Target, a bacterial coiled coil domain-containing protein: MSIKEKVKRQIDEMDDQIKVWEAKMDSAKAEAKAEYKEKLAVLKAKRNDVKARFEELADAAEDKWEESKDVFASASDSFKEGFNKLKSLFG

Starting antibody Fv: VH: QVQLVQSGAEVKKPGASVKVSCKASGYTFTRYGISWVRQAPGQGLEWMGVIFGSFGTEYAQKLQGRVTMTTDTSTSTAYMELRSLRSDDTAVYYCARDDEKNRFVWGQGTTVTVSS VL: DIQMTQSPSSLSASVGDRVTITCRASEDREEFFSWYQQKPGKAPKLLIYAADNLETGVPSRFSGSGSGTDFTLTISSLQPEDFATYYCQQGLFPLTFGQGTKLEIK

Co-folded model of the target and the binder:
């Protein structure tokens, strides 16, 4: 699987997770919703950053994608940090 | 229809490891978590942990350090590995899809027997 | 950790009886509470989710009630296929099941 294909799959996973956690927020008690909404907004912002960088390289050759793989790995780690903070509101 | 199909029964010796697979179909695999639950003979249900696609895990405190949960999203398959097996790890191991309302859809179970 | 106390541990009843099983959580779990049925040799089956919502395909004689820490599963008129073990579950991490209630034919 190419690096472009791997990054696209990661973005799709991010989108899927955001949808589930939006649905979980609808079930949360009112006093928890403000913090939940804030953490979810941070997560969406991190997904949007990855999407924007993906679009910058959309037509790039494989060499350019290879050069960018560490940037996307770092962005994925940043998303995981936000995901864990959101998840902790359910623990 | 949502379906979870698990790998077959295993017999292991104390000190070994076991890795159980759980192949999901009928839904978008990365959308929901996969929980693992075990049941020793004649006993109740014990939650082992959950994995959310590629992004995170939460393990039961009792199993922390001995369990690893992973996924292969390209094949819609979840894995649970339990290390340093003991005789009291003998159980049926279930995977379950854990949705936004905490509704479990269960796999058929995998019997793991740990004996000398 | 959340403690889940399910009672009774076992129950004998006749076909046609009304059966009530209770579960107490050590902390408020209002929207994250489910009931499962398990028959020997089979995986558990979801009956009730979010305390009082009946899962699709589950007979209407099953109902759930409660909020906060005290939750109840009711079977209004027991049928032969209802003899099983019943588990409550709370859905906040770490997830916890009650110890089970074995429902036997009298």
């Amino acid at each position: 699987m190419s690096i472009k294909e791997k990054v696209k799959r990661q973005i799709d996973e991010m989108d899927d997770q955001i949808k589930v956690w939006e649905a979980k927020m609808d079930s949360a008690k009112a006093e928890a919703k403000a913090e939940y909404k804030e953490k979810l907004a941070v997560l969406k912002a991190k997904r949007n950053d990855v999407k924007a960088r993906f679009e910058e390289l959309a037509d790039a050759a494989e060499d350019k994608w290879e050069e960018s793989k560490d940037v996307f790995a770092s962005a994925s780690d940043s998303f995981k940090e936000g995901f864990n903070k959101l998840k902790s509101l359910f623990g | 229809q949502v379906q979870l199909v698990q790998s077959g029964a295993e017999v292991k010796k104390p000190g070994a490891s076991v890795k159980v697979s759980c192949k999901a179909s009928g839904y978008t695999f990365t959308r929901y978590g996969i929980s693992w639950v075990r049941q020793a003979p004649g006993q109740g249900l014990e939650w082992m942990g959950v994995i959310f696609g590629s992004f995170g895990t939460e393990y039961a405190q009792k199993l922390q350090g001995r369990v690893t949960m992973t996924t292969d999203t390209s094949t819609s398959t979840a894995y649970m590995e339990l290390r340093s097996l003991r005789s009291d790890d003998t159980a049926v191991y279930y995977c379950a899809r854990d949705d936004e309302k905490n509704r479990f859809v269960w796999g058929q179970g995998t019997t793991v027997t740990v004996s000398s | 950790d959340i403690q889940m106390t399910q009672s009774p541990s076992s129950l004998s009843a006749s076909v046609g009886d009304r059966v009530t099983i209770t579960c107490r959580a050590s902390e408020d779990r209002e929207e994250f509470f489910s009931w499962y049925q398990q028959k020997p040799g089979k995986a558990p089956k979801l009956l009730i989710y979010a305390a009082d919502n009946l899962e699709t395909g589950v007979p209407s004689r099953f109902s759930g009630s409660g909020s906060g820490t005290d939750f109840t599963l009711t079977i209004s008129s027991l049928q032969p296929e209802d003899f099983a073990t019943y588990y409550c579950q709370q859905g906040l991490f770490p997830l916890t099941f009650g110890q089970g209630t074995k429902l036997e034919i009298k």

The site lies on two helical stretches of the target. One runs from Arg9 to Trp21 and includes Glu13, Met14, Gln17 and Val20. The other runs from Ser76 through Phe79, Phe83, Asn84 and Lys87 to Phe90, followed by the terminal Gly91.

Binder residues are marked HC (heavy chain) or LC (light chain) and numbered sequentially along each chain; unmarked residues belong to the target. Every structure and binding outcome here is computed, and none is measured. Each candidate is built on the incumbent, the best design so far, and compared with it. The first incumbent is the starting Fv, which has no reliably modelled position on the target.

## Candidate 1

HC Phe52Leu trades a CDR-H2 ring for a smaller aliphatic group, and HC Asp99Ser removes a charge from CDR-H3. Neither original residue has contacts that can be assigned. This variant's predicted affinity sinks below the incumbent's. Its placement is also uncertain, so contacts offer no explanation.

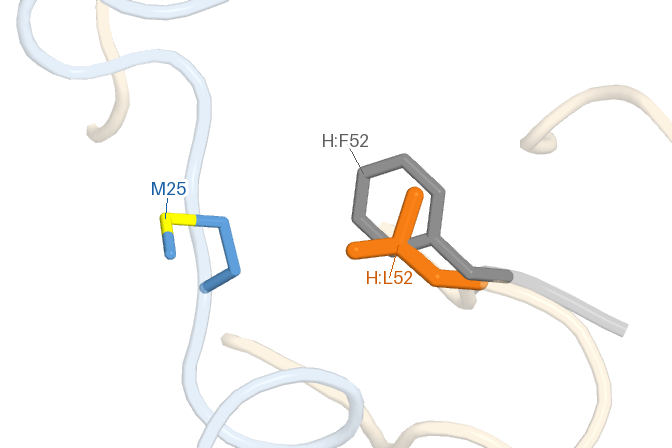
HC Phe52Leu near target Met25, with the old binder laid onto the new pose; close-ups show the old side chain in gray, the new in orange and target residues in blue. Only one of the repeated predictions is pictured each time, with dashes for its possible hydrogen bonds; the text goes by what most predictions agree on, which may be fewer bonds.

## Candidate 2

HC Gly56Phe adds a ring to CDR-H2, while HC Glu58Asp shortens a nearby acid. Again, the old residues have no known partners. This form is predicted to grip the target less tightly. No dependable pose emerges, and the two effects cannot be separated.

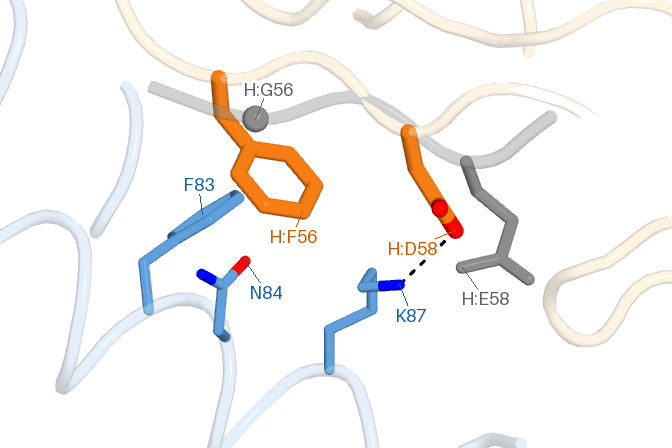
HC Gly56Phe and HC Glu58Asp beside target Phe83, Asn84 and Lys87.

## Candidate 3

HC Thr30Gly removes a CDR-H1 side chain whose contacts are undefined. Were the binder to take this on, the expected result would be improved binding. A credible pose appears, with the HC Gly30 backbone hydrogen-bonded to Gln17. Glycine's small size and flexibility may let the loop approach the helix closely. This becomes the incumbent.

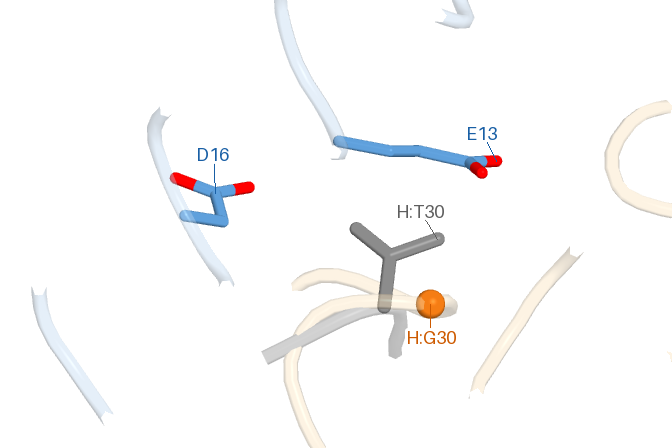
HC Thr30Gly beside target Glu13 and Asp16.

## Candidate 4

HC Gly30Thr restores the threonine, HC Arg31Lys swaps one base for another, and HC Lys101Asp reverses a CDR-H3 charge. HC Gly30 and HC Arg31 both hydrogen-bond to Gln17 through their backbones, and the arginine also lies against Val20 and forms a salt bridge with Asp16. HC Lys101 has no lasting partner.

Affinity probably falls far below the incumbent's, and the modelled pose dissolves. Undoing the glycine is a plausible cause, though the other substitutions may contribute.

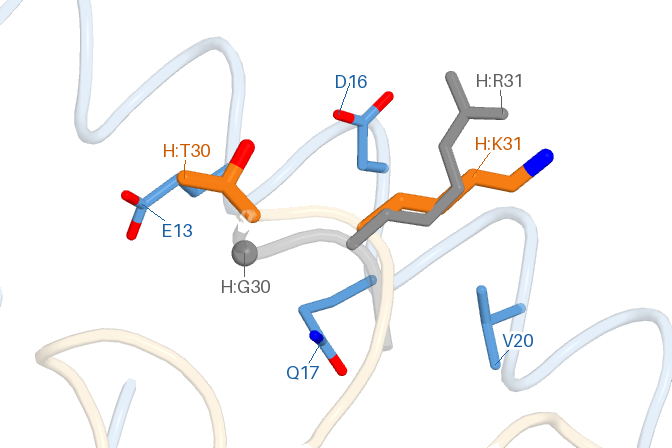
HC Arg31Lys and HC Gly30Thr, laid onto the earlier pose, with target Glu13, Asp16, Gln17 and Val20.

## Candidate 5

HC Gly30Pro, HC Phe55Tyr and LC Glu30Met come together. The glycine bonds to Gln17, the CDR-H2 phenylalanine nestles among Glu13, Met14, Gln17, Phe79, Lys80 and Phe83, and the CDR-L1 glutamate touches Lys29.

The predicted grip is much weaker, with no trustworthy placement. Proline could restrict the loop backbone, and tyrosine could push a hydroxyl against hydrophobic residues, but neither effect is isolated.

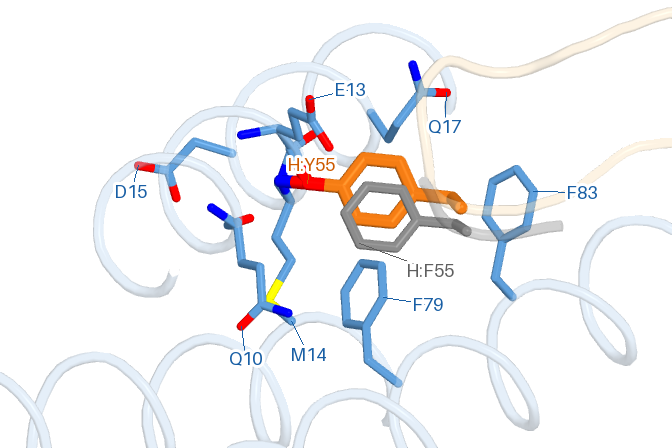
HC Phe55Tyr among target Glu13, Met14, Gln17, Phe79 and Phe83.

## Candidate 6

HC Arg31Asn replaces the arginine that pairs with Asp16, touches Val20 and bonds to Gln17 with a short, neutral amide. Adopting it would bring a large predicted loss of binding. The pose is no longer well defined, suggesting that this incumbent leans on the arginine's charge or reach.

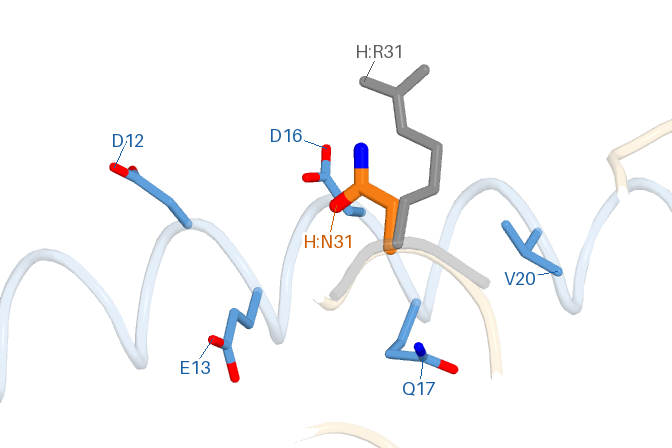
HC Arg31Asn, laid onto the earlier pose, with target Asp16, Gln17 and Val20.

## Candidate 7

LC Leu92Val shortens a CDR-L3 side chain that rests against Phe90. The variant's affinity probably drops well below the incumbent's. The model cannot place it with confidence. Valine is still hydrophobic, but it branches closer to the backbone and may not reach the ring as leucine does.

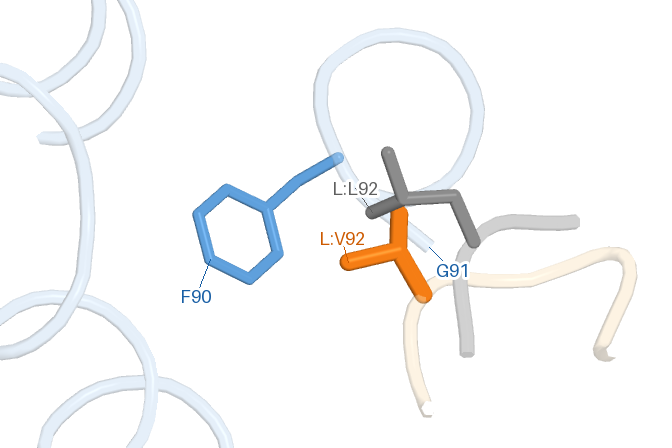
LC Leu92Val beside target Phe90 and Gly91.

## Candidate 8

LC Phe93Arg alters the next CDR-L3 residue, which lies along Lys87 and shares a backbone hydrogen bond with Phe90. This form is expected to hold the target far less tightly. It has no settled pose, perhaps because a flat, nonpolar ring gives way to a positive charge beside a lysine.

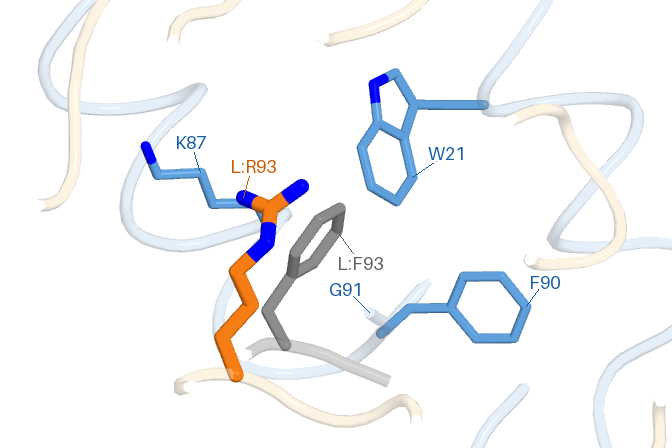
LC Phe93Arg with target Trp21, Lys87, Phe90 and Gly91.

## Candidate 9

HC Gly56Met adds a flexible hydrophobic side chain to CDR-H2, and LC Pro94Thr frees a backbone amide and adds a hydroxyl in CDR-L3. Neither old residue keeps up a contact with the target. Together, they are predicted to improve binding.

The pose shifts. HC Met56 settles against Trp21, Phe79, Lys80 and Phe83, and LC Thr94 hydrogen-bonds to the Gly91 backbone. HC Phe55 gives up Gln17 and Phe83 but gains Gln10, while HC Asp98 forms a salt bridge with Lys24. Covering aromatic surface and securing the target's tail could both help, so the credit is shared. Both substitutions carry forward.

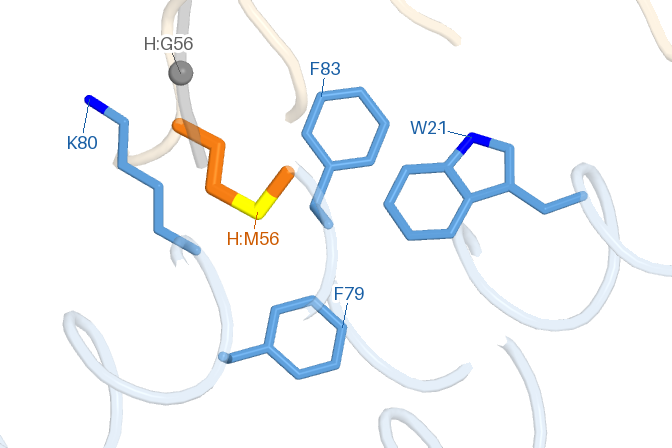
HC Gly56Met with target Trp21, Phe79, Lys80 and Phe83.

## Candidate 10

HC Arg31Asn returns, now with HC Asp98Glu and HC Phe104His in CDR-H3. The arginine pairs with Asp16 and bonds to Gln17, the aspartate pairs with Lys24, and the phenylalanine has no steady partner. Affinity probably rises far above the incumbent's.

The binder moves again. HC Asn31 rests on Val20, while neither HC Glu98 nor HC His104 holds a contact. In CDR-H2, HC Phe52 gains Lys87, HC Met56 exchanges Trp21 and Lys80 for Gln17, and the HC Thr57 backbone bonds to Asn84. Better seating of this loop may outweigh the lost salt bridges. Since HC Arg31Asn fared badly alone in an earlier incumbent, its value evidently depends on context. All three substitutions enter the new incumbent.

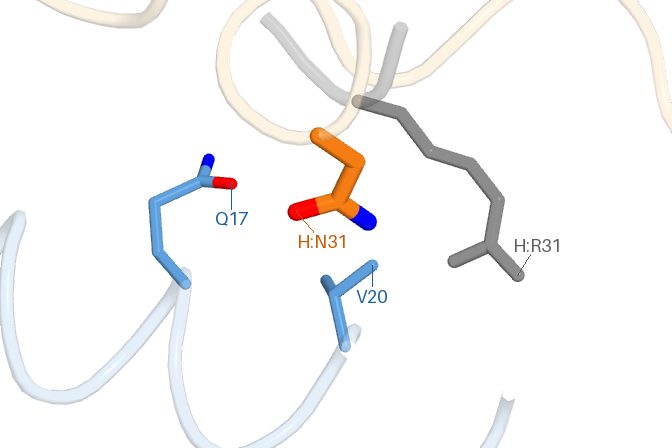
HC Arg31Asn with target Gln17 and Val20, the old binder laid onto the new pose.

## Candidate 11

HC Phe55Ser, HC Glu58Tyr and LC Leu92Ser each alter a contact residue. HC Phe55 touches Gln10, Met14, Ser76 and Phe79. HC Glu58 lies against Asn84 and pairs with Lys87. LC Leu92 covers Phe90 and makes backbone bonds to Phe90 and Gly91.

The computed grip is far looser, and the pose becomes unreliable. Losing hydrophobic bulk and a charge pair at once is the likely reason, though each share is unknown.

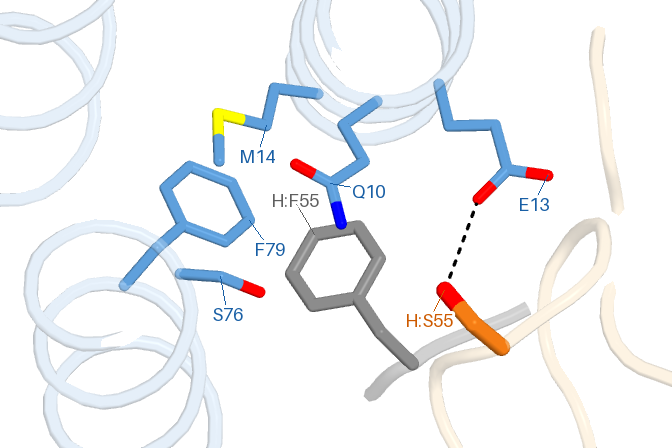
HC Phe55Ser with target Gln10, Met14, Ser76 and Phe79.

## Candidate 12

HC Gly30His adds a ring where the backbone bonds to Gln17, and HC Phe55Arg puts a charge at the contact with Met14 and Phe79. Taking on both would mean a steep predicted loss of binding.

HC His30 only grazes Val20, and HC Arg55 makes a backbone bond to Glu13 without the old packing. New salt bridges, HC Glu98 to Lys24 and LC Glu31 to Lys29, apparently cannot make up for the lost fit.

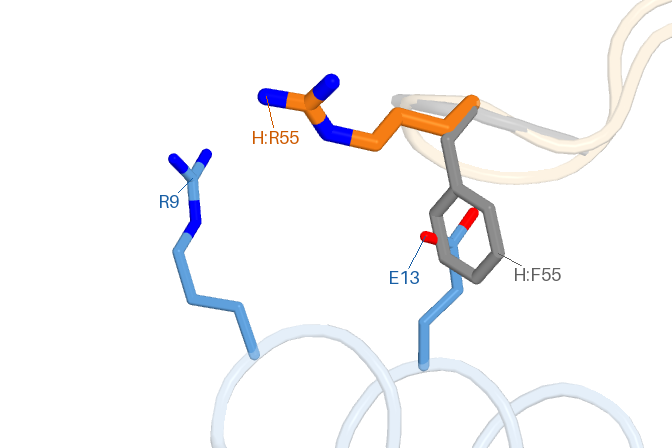
HC Phe55Arg with target Arg9 and Glu13, the old binder laid onto the new pose.

## Candidate 13

HC Thr57Gln lengthens a polar CDR-H2 residue whose backbone hydrogen-bonds to Asn84. The variant's affinity probably stays about level with the incumbent's. HC Gln57 keeps the same bond, which may explain why the swap matters little. The incumbent retains threonine.

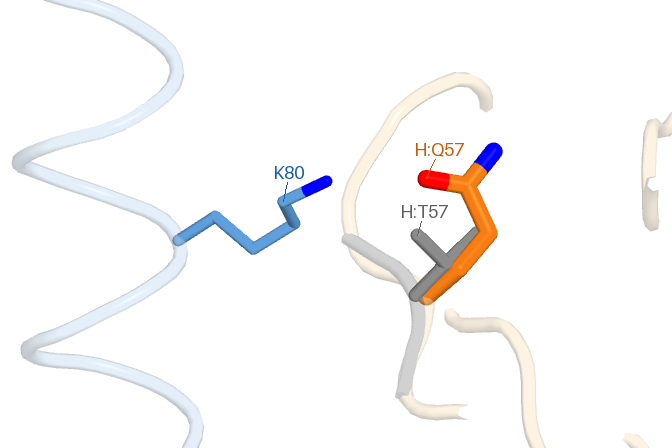
HC Thr57Gln near target Lys80.

## Candidate 14

HC Phe52Gln replaces a ring touching Gln17, Phe83 and Lys87, while HC Gly53Asn adds a side chain where glycine just brushes Glu13. This form is modelled as gripping much less tightly.

HC Asn53 does meet Glu13 and Gln17, but HC Gln52 only skims Gln17 and Val20. HC Met56 loses Gln17 and Phe79, and the bond to Asn84 disappears. The missing ring, crowding at HC 53, or both may unseat the loop.

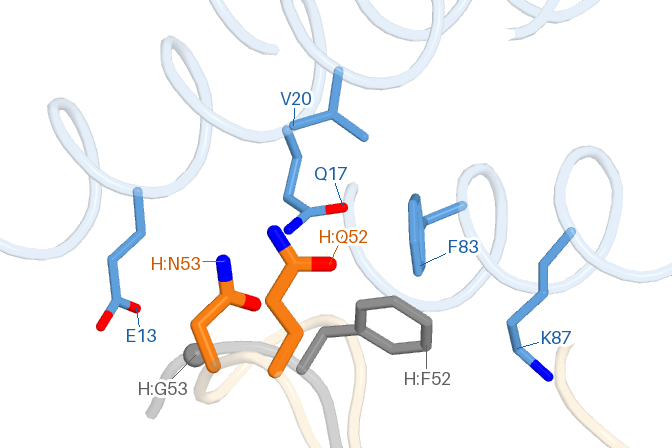
HC Phe52Gln and HC Gly53Asn with target Glu13, Gln17, Val20, Phe83 and Lys87.

## Candidate 15

HC Thr57Ile keeps the branching but removes the hydroxyl of the residue that bonds to Asn84. Were the binder to adopt it, predicted binding would suffer greatly.

HC Ile57 has no lasting contact, and HC Phe52 leaves Phe83 and Lys87 for Lys24. Because glutamine is tolerated, polarity seems to help this position hold the loop in place, even though the bond itself comes from the backbone.

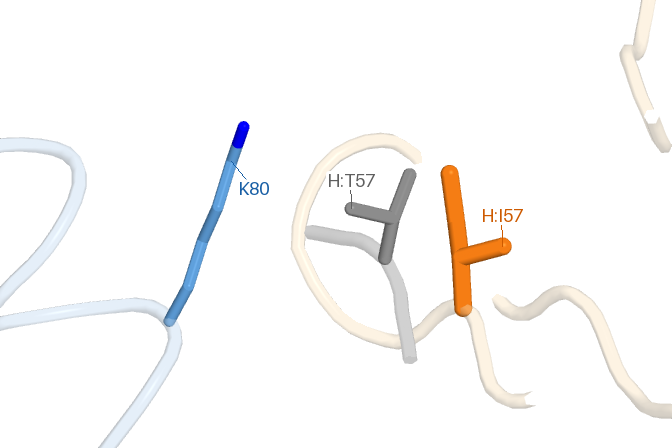
HC Thr57Ile near target Lys80.

## Candidate 16

HC Gly53Leu and HC Thr57Leu put leucines at the faint Glu13 contact and at the backbone bond to Asn84. Affinity probably sinks far below the incumbent's.

The pose shifts, with HC Leu53 scarcely reaching Gln17 and HC Leu57 finding no steady partner. The HC Ser54 backbone switches from Glu13 to Lys80. This fits a preference for polarity at HC 57, although bulk at HC 53 could also be responsible.

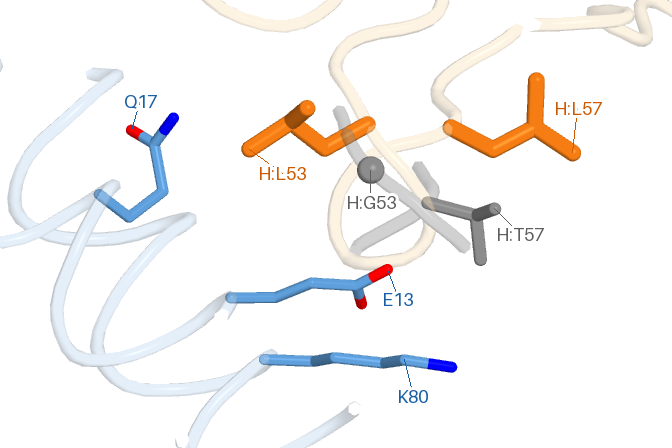
HC Thr57Leu and HC Gly53Leu with target Glu13, Gln17 and Lys80.

## Candidate 17

HC Met56Phe puts a rigid ring in place of the methionine lying against Gln17, Phe79 and Phe83. The expected grip is far weaker.

HC Phe56 keeps Phe83 but otherwise contacts Asn84 and Lys87. HC Phe52 loses Gln17, and HC Ser54 loses its backbone bond to Glu13. Methionine can probably bend into a space that the ring cannot occupy without displacing its neighbors.

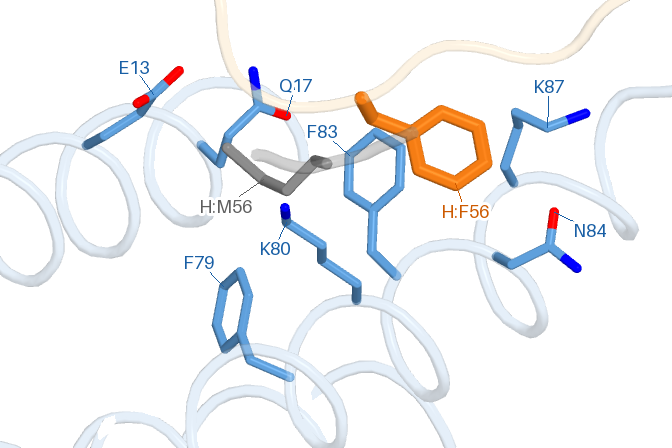
HC Met56Phe with target Gln17, Phe79, Phe83, Asn84 and Lys87.

## Candidate 18

HC Ser54Arg, LC Phe32Asn and LC Thr94Ser are combined. The serine hydrogen-bonds to Glu13 through both side chain and backbone, the CDR-L1 phenylalanine lies against Phe90, and the threonine shares a backbone bond with Gly91. These substitutions would bring a large computed loss of binding.

HC Arg54 keeps only the backbone bond and sits close to the like-charged Arg9. LC Asn32 exchanges ring packing for a bond to the Phe90 backbone, while LC Ser94 preserves the Gly91 bond. Repulsion and lost packing are the likeliest causes, though neither is tested alone.

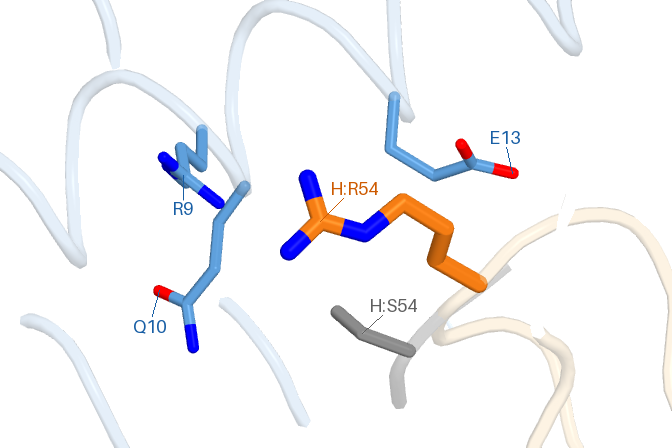
HC Ser54Arg with target Arg9, Gln10 and Glu13.

## The final design

Candidate 10 is the best overall, with a confidently modelled interface and far better predicted binding than the start. It carries HC Thr30Gly, HC Arg31Asn, HC Gly56Met, HC Asp98Glu, HC Phe104His and LC Pro94Thr.

Final sequence: VH: QVQLVQSGAEVKKPGASVKVSCKASGYTFGNYGISWVRQAPGQGLEWMGVIFGSFMTEYAQKLQGRVTMTTDTSTSTAYMELRSLRSDDTAVYYCAREDEKNRHVWGQGTTVTVSS VL: DIQMTQSPSSLSASVGDRVTITCRASEDREEFFSWYQQKPGKAPKLLIYAADNLETGVPSRFSGSGSGTDFTLTISSLQPEDFATYYCQQGLFTLTFGQGTKLEIK

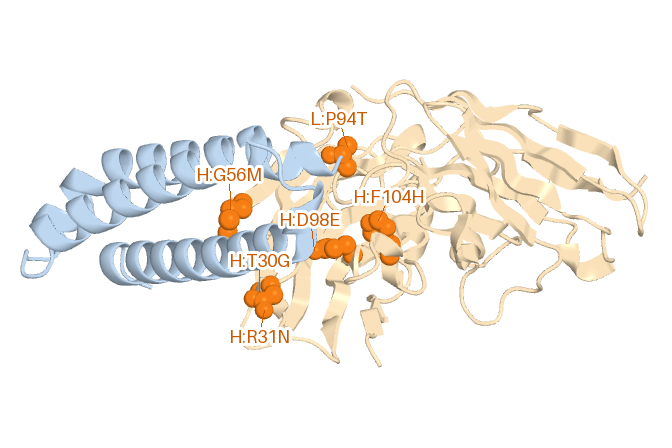
The final complex, with the target in pale blue, the binder in pale orange and side chains that differ from the start as orange spheres.

## What this target wants

The predictions favor a hydrophobic CDR-H2 that spans both helical stretches. HC Phe52 and HC Phe55 supply rings against Phe83 and the Met14–Phe79 patch respectively, and flexible HC Met56 covers Phe79 and Phe83. Around them, the favored residues are small HC Ser54 for Glu13, polar threonine or glutamine at HC 57 for the backbone bond to Asn84, and acidic HC Glu58 for Lys87. Glycine is favored at HC 30, next to Gln17, and no tested alternative improves on it at HC 53. HC Asn31 suits Val20 in the final context.

At the target's tail, the models favor nonpolar LC Phe32, LC Leu92 and LC Phe93 around Phe90, with the backbone of LC 92 to 94 bonding to Phe90 and Gly91.

The predictions argue against shrinking or charging these hydrophobic residues, a ring at HC 56, aliphatic side chains at HC 57 and, more tentatively, positive charge near Arg9. Salt bridges to Asp16, Lys24 or Lys29 appear less valuable than keeping CDR-H2 seated.